The binder covers a surface of helices and adjoining loops on GH02741p1, a protein from Endopterygota, where hydrophobic side chains lie among polar and charged ones. The binder is a nanobody, numbered sequentially rather than by an antibody scheme. All structures and binding outcomes here are computed, not measured.

Target sequence: MSDTRKDPCKPNACRIQACLTKNHYQEDKCLDVLEAMRQCCLKWHKESLCCSGIDLEKTYLPDASKEKNATGKSNK

Starting nanobody: EVQLVESGGGLVQPGRSLTLSCAASGFISGFFFIGWYRQAPGKQRELVAAIISGGTDYADSVKGRFTISRDNAKNSIYLQMNSLRPEDTALYYCAAFSLREVKYYWGQGTQVTVSS

Predicted complex (target, then binder):
């Protein structure tokens, strides 16, 4: 707690605030920076106070990668 | 649903102080951001002060004069405004942003007028 300047996801938090301000608080224009925050929190949620309350299981972006991987998932 | 209620605005002379309060109704765990914005007539709404996990941010125009604070037990935040100037005249909004919901919650605003 005393080392908040070393929060590994604080830069992502700053980008979210900047994006929302730039886009007049239109949340749907900032989904990419929100997803970047979620990705940071997947790695750092036990370390970062910025990750409190986030839903790590729910992506902010639409998922369209249904047929890409060759892991036995096929979409013809 | 979360509601934010501001209070403490008013008419004051330059150089005086005011304290704004914002009480949140309902449970607000998980807010990424909570703070104060203001909008003067004919201008865009601007950030005044915010608490983000890991610190506080202030607009350059209010640094050293305004202080934001939070009382987690009361789900409330406060804005202490010292050395008020006519250019601080604006409608002041309490706002909170939820990462989980991807949603800003806004209060109705409280008017601060600084005039001699």
């Amino acid at each position: 707690m005393s080392d908040t300047r070393k929060d590994p996801c604080k830069p992502n938090a700053c980008r979210i605030q900047a994006c929302l301000t730039k886009n007049h608080y239109q949340e749907d224009k900032c989904l990419d920076v929100l997803e970047a925050m979620r990705q940071c929190c997947l790695k750092w949620h036990k370390e970062s106070l910025c990750c409190s309350g986030i839903d790590l299981e729910k992506t902010y972006l639409p998922d369209a990668s249904k047929e890409k991987n060759a892991t036995g998932k096929s979409n013809k | 649903e979360v509601q934010l209620v501001e209070s403490g605005g008013g008419l004051v002379q330059p150089g005086r102080s005011l304290t704004l309060s914002c009480a949140a109704s309902g449970f607000i765990s998980g807010f990424f951001f909570i703070g104060w914005y203001r909008q003067a007539p004919g201008k865009q709404r601007e950030l005044v002060a915010a608490i983000i996990s890991g610190g506080t941010d202030y607009a350059d125009s209010v640094k050293g004069r305004f202080t934001i604070s939070r009382d987690n037990a009361k789900n409330s935040i406060y804005l202490q405004m010292n050395s008020l100037r006519p250019e601080d005249t604006a409608l002041y909004y309490c706002a909170a942003f939820s990462l989980r919901e991807v949603k800003y919650y806004w209060g109705q605003g409280t008017q601060v007028t600084v005039s001699s």

Each mutant is compared with the parent sequence, the best design up to that point. Mutations are always in the binder.

## Mutant 1

What does Gly30Lys, in CDR1, do to binding?

Prediction: The mutant scores level with the parent sequence, which stays. Glycine only grazes the target's Ser52 and Gly53, and the much longer lysine finds no steady partner.

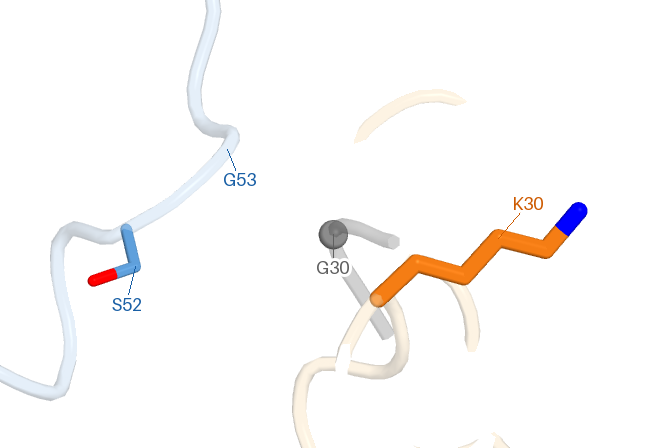
Gly30Lys near Ser52 and Gly53, with the old side chain gray, the new one orange and target residues blue. Only one of the repeated predictions is pictured each time, with dashes for its possible hydrogen bonds; the text counts only contacts that most of the models share.

## Mutant 2

How do Phe33Tyr (CDR1), Gly54Gln (CDR2) and Leu99Tyr (CDR3) fare together?

Prediction: Predicted affinity holds steady, and none is kept. Tyr33 still meets target Gln17, adds packing on Ala13 and Ile16, and hydrogen-bonds to the Ala13 backbone. However, binder Phe32 loses Ile16, perhaps offsetting this. Gln54 hardly reaches the target, and Tyr99 repeats leucine's contacts.

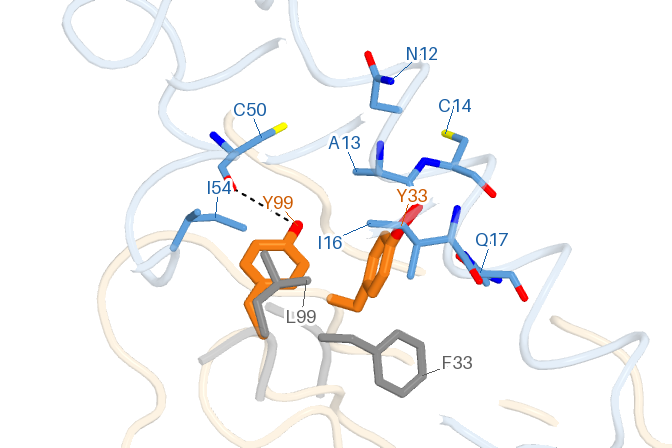
Leu99Tyr and Phe33Tyr with target residues including Ala13, Ile16, Gln17 and Ile54.

## Mutant 3

What follows from Ser53Phe in CDR2?

Prediction: Binding is expected to stay about the same, so serine remains. Both residues lie against target Leu49 and Cys50. The ring also reaches Ser52 but cannot make serine's hydrogen bond to the Leu49 backbone, apparently an even trade.

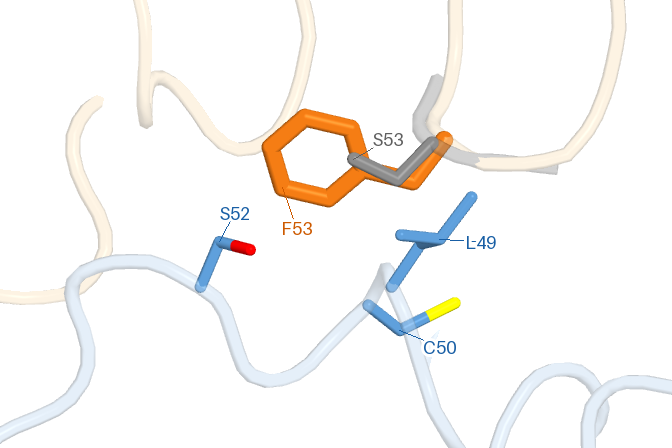
Ser53Phe beside target Leu49, Cys50 and Ser52.

## Mutant 4

What happens when Gly30Asp joins Ser53Thr and Gly54Tyr?

Prediction: The mutant scores alongside the parent sequence and is set aside. Asp30 has no stable contact, and Thr53 keeps the bond to target Leu49 but leaves Cys50. Tyr54 covers target Lys10, Ala13 and Cys50, far more than glycine reaches, without net benefit.

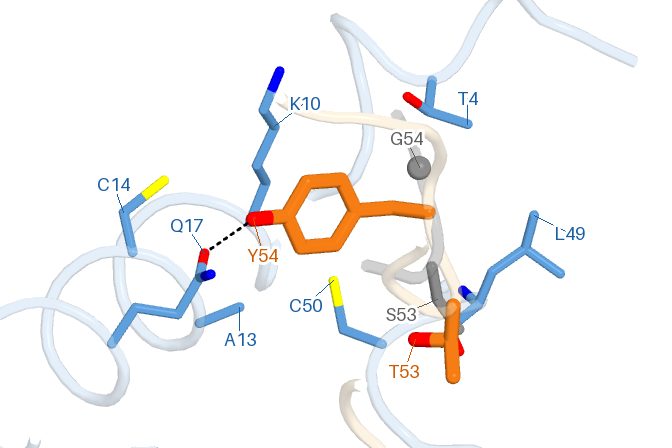
Gly54Tyr and Ser53Thr with target residues including Lys10, Ala13, Leu49 and Cys50.

## Mutant 5

What is the effect of Phe32Tyr (CDR1), Ala50Tyr (CDR2) and Phe97Trp (CDR3)?

Prediction: Predicted affinity is essentially unchanged, and the parent sequence stands. Tyr32 trades target Ala13 and Ile16 for Ile54 and a hydrogen bond to the Cys50 backbone. Tyr50 rests on target Gln17, while Trp97 keeps phenylalanine's partners. The nanobody shifts, gaining framework contacts with target Gln17 and Tyr25 but losing CDR3 contacts with Gly53 and Tyr60.

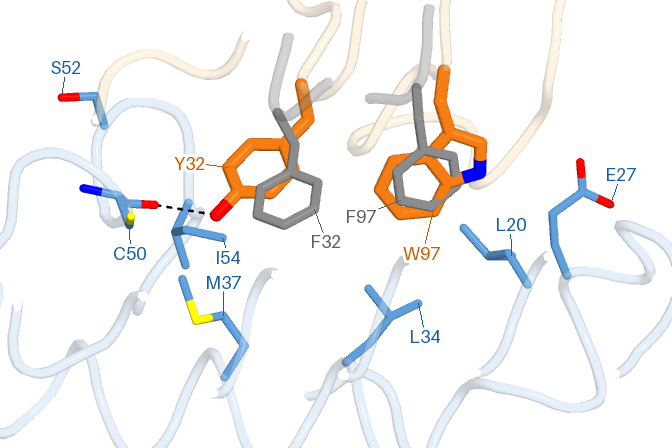
Phe32Tyr and Phe97Trp with target residues including Leu20, Leu34, Cys50 and Ile54.

## Mutant 6

Does Phe33Ile change binding?

Prediction: It is expected to help, and is carried forward. Isoleucine packs against target Gln17, as the ring does. Binder Asp57 gains a hydrogen bond to Gln17, while binder Arg100 loses one to the target's Gly53 backbone. The smaller side chain may give Gln17 room to meet a polar partner.

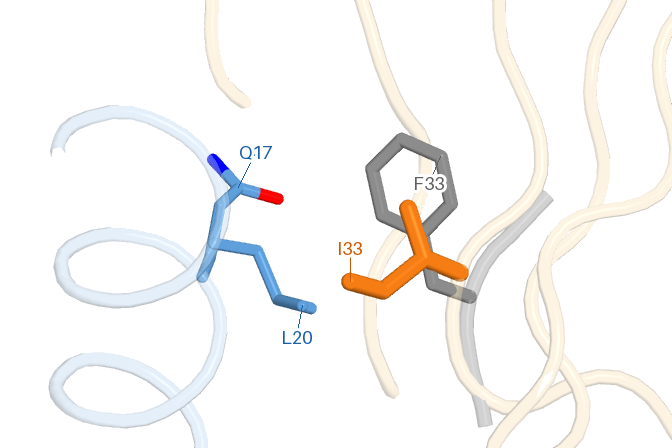
Phe33Ile beside target Gln17 and Leu20.

## Mutant 7

How does Ala50Thr compare with the parent sequence?

Prediction: Predicted affinity increases, and threonine is kept. Alanine merely brushes target Gln17, whereas threonine hydrogen-bonds to it, and binder Leu47 now packs there too. A small hydroxyl-bearing side chain seems well matched to this amide.

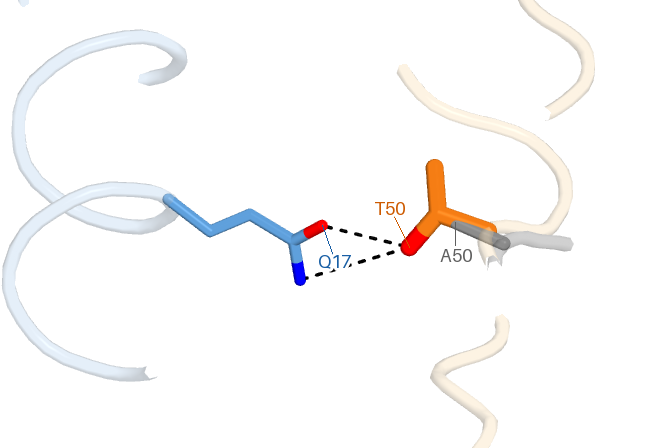
Ala50Thr beside target Gln17.

## Mutant 8

What comes of combining Thr50Ala, Ser53Gly and Asp57Glu in CDR2?

Prediction: The set is predicted to diminish binding and is dropped. Positions 50 and 57 both lose their hydrogen bonds to target Gln17, and Gly53 gives up serine's packing on Cys50. Undoing Ala50Thr, a predicted gain by itself, probably contributes.

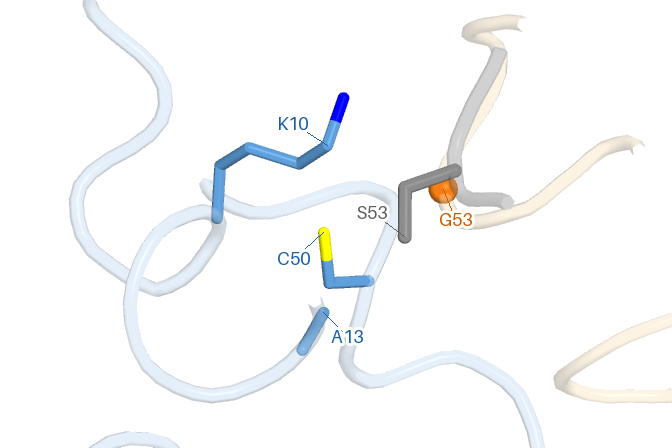
Ser53Gly near target Lys10, Ala13 and Cys50.

## Mutant 9

Where do Phe32Leu, Asp57Glu and the CDR3 mutation Tyr104Met leave the design?

Prediction: It scores above the parent sequence and replaces it. Leu32 retains target Ala13, Ile16 and Met37 and adds Cys50. Binder Phe97 gains Ile16, Thr50 packs against Gln17, and Ser53 swaps Cys50 for a hydrogen bond to target Asp7. Meanwhile, Glu57 loses the Gln17 bond, and Met104 keeps target Tyr25 but releases Leu20. A closer hydrophobic fit may outweigh these losses, though no single mutation can be credited.

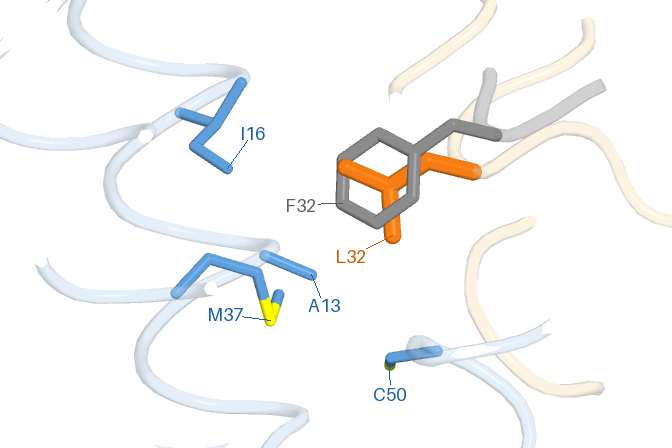
Phe32Leu among target Ala13, Ile16, Met37 and Cys50.

## Mutant 10

What results from Glu57Gln with Phe97Tyr and Lys103Ala in CDR3?

Prediction: A large predicted loss rules this mutant out. Positions 57 and 103 remain peripheral. Tyr97 keeps target Leu20 and Leu34 but exchanges Ile16 for Glu27, and binder Val102 loses Leu34. A hydroxyl may suit this hydrophobic patch poorly, although it is not tested alone.

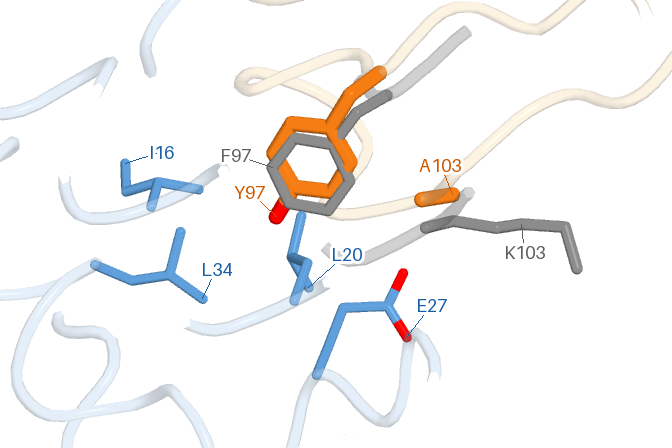
Phe97Tyr and Lys103Ala with target Ile16, Leu20, Glu27 and Leu34.

## Mutant 11

How does binding respond to Gly30Gln, Ile33Trp and Lys103Gly?

Prediction: Predicted affinity decreases sharply, so none is retained. Positions 30 and 103 still only skim the target. Trp33 spreads from target Gln17 onto Ile16 and Leu20, while the binder's Leu32, Ile52 and Val102 lose Ile16, Gln17 and Glu27, respectively. Tryptophan may crowd its neighbours, and glycine may loosen CDR3.

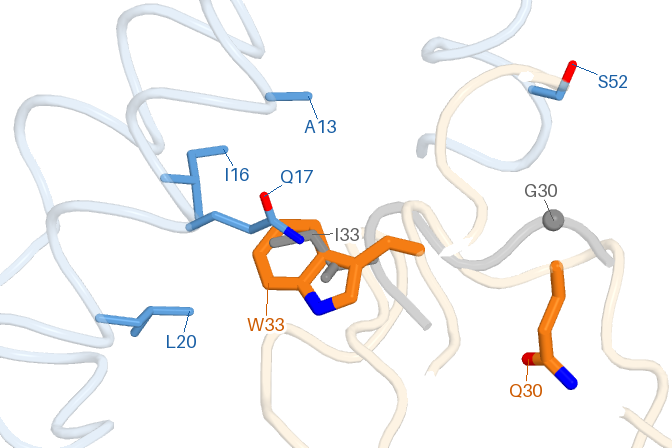
Ile33Trp and Gly30Gln with target residues including Ile16, Gln17, Leu20 and Ser52.

## Mutant 12

What do Ile52His (CDR2), Lys103His and Met104His do together?

Prediction: They are expected to hurt, and are discarded. His52 loses isoleucine's packing on target Ala13 and Gln17, and His103 stays marginal. His104 adds target Leu20 and another hydrogen bond to Glu27. Elsewhere, binder Gly54 gains a bond to Lys10, but Ser53 loses Asp7, Phe97 loses Ile16 and Thr50 stops packing on Gln17. The new bonds seem insufficient to repay the lost contacts.

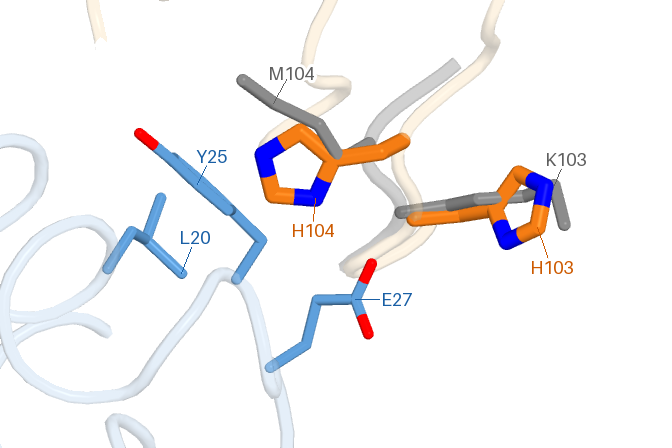
Met104His and Lys103His with target Leu20, Tyr25 and Glu27.

## Mutant 13

How does a mutant with Gly30Met, Thr50Asn and Ser53Thr perform?

Prediction: It scores below the parent sequence, which is retained. Met30 stays at the fringe. Asn50 still hydrogen-bonds to target Gln17 but lacks threonine's packing, and Thr53 replaces the bond to target Asp7 with packing on Asp7, Leu49 and Cys50. Either change could be costly, even though binder Tyr37 gains a bond to Gln17.

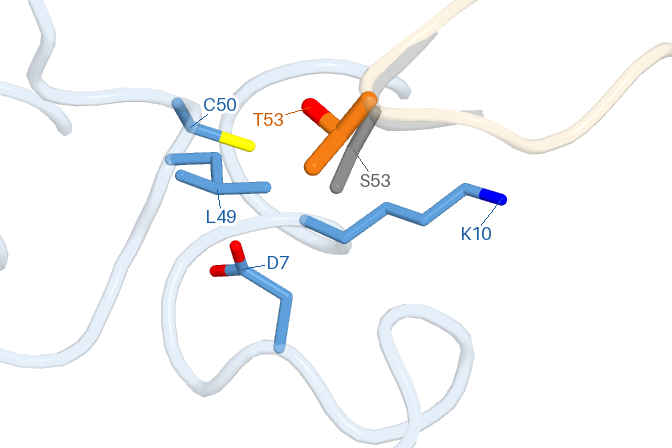
Ser53Thr with target Asp7, Lys10, Leu49 and Cys50.

## Mutant 14

What about Ile28Leu and Ile34Thr, both in CDR1, with Ser53Gly?

Prediction: The combination is predicted to boost binding and becomes the parent sequence. Positions 28 and 34 have no steady target contact before or after, and Gly53 gives up the hydrogen bond to target Asp7. The contacts do not explain this result.

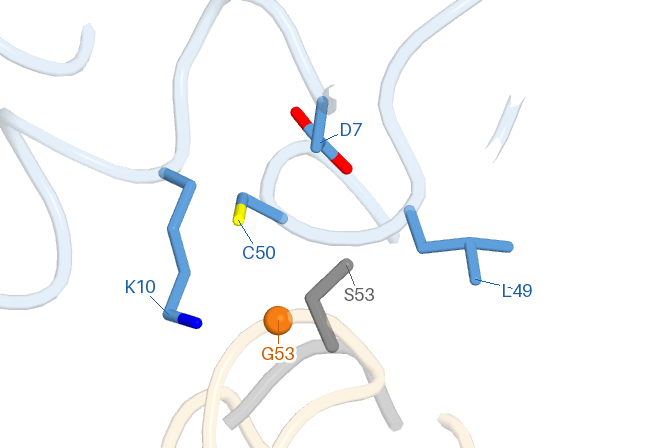
Ser53Gly with target Asp7, Lys10, Leu49 and Cys50.

## Mutant 15

Does reversing a CDR3 charge with Glu101Arg matter?

Prediction: No clear change is expected, and glutamate stays. Neither side chain steadily engages the target, which probably explains the indifference.

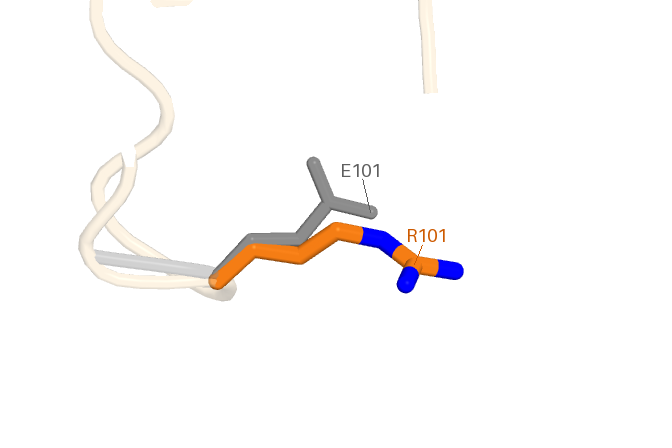
Glu101Arg, with no target residue close enough to be drawn.

## Mutant 16

What does Val102Lys in CDR3 bring?

Prediction: It scores on a par with the parent sequence, so valine remains. Lysine keeps target Leu34 and Tyr60, exchanges Glu27 for Leu31 and forms a salt bridge with Asp28. The cost of stripping water from the charges may cancel their attraction.

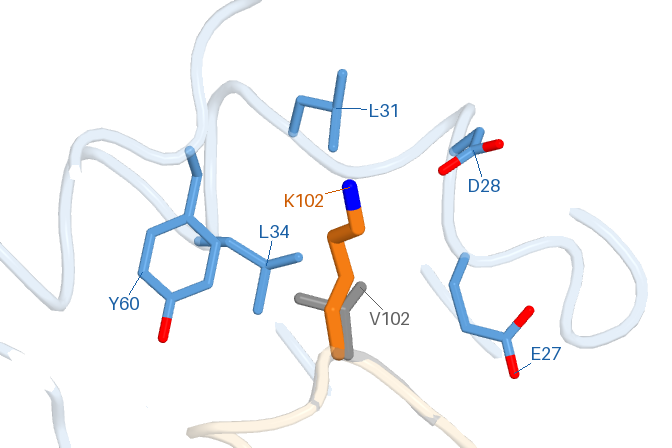
Val102Lys with target Glu27, Asp28, Leu31, Leu34 and Tyr60.

## What this target wants

The best design is mutant 14, which scores far above the starting nanobody. It carries Ile28Leu, Phe32Leu, Phe33Ile, Ile34Thr, Ala50Thr, Ser53Gly, Asp57Glu and Tyr104Met.

Final nanobody: EVQLVESGGGLVQPGRSLTLSCAASGFLSGFLITGWYRQAPGKQRELVATIIGGGTEYADSVKGRFTISRDNAKNSIYLQMNSLRPEDTALYYCAAFSLREVKMYWGQGTQVTVSS

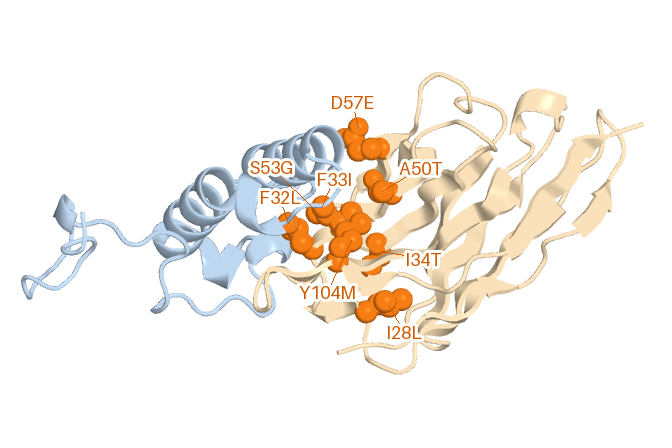
The final complex, with the target pale blue, the binder pale orange and side chains that differ from the start as orange spheres.

The predictions favor surrounding target Gln17 with moderately sized side chains. The binder's Ile33, Leu47 and Ile52 supply packing, and Thr50 both packs and hydrogen-bonds. Ile33 and Thr50 have the firmest support, since each brings a predicted gain as a single mutation.

They also favor nonpolar partners for the target's hydrophobic surface: binder Leu32 against Ala13, Ile16, Met37 and Cys50, Phe97 against Ile16, Leu20 and Leu34, Leu99 against Met37 and Ile54, and Val102 against Leu34 and Tyr60. The binder's Tyr37, Met104 and Trp106 gather around target Tyr25, while the backbones of Leu99 and Met104 hydrogen-bond to target Tyr60 and Glu27, respectively.

The modelled results argue against tryptophan at binder position 33, tyrosine at 97, histidine at 52 and asparagine at 50, although each appears only alongside other mutations. Every mutant replacing binder Lys103 also scores below its parent sequence, so its sparse contact is no guarantee that it can be changed freely. Positive charges at 30, 101 or 102 offer no predicted benefit, and extra contacts alone do not ensure a predicted gain.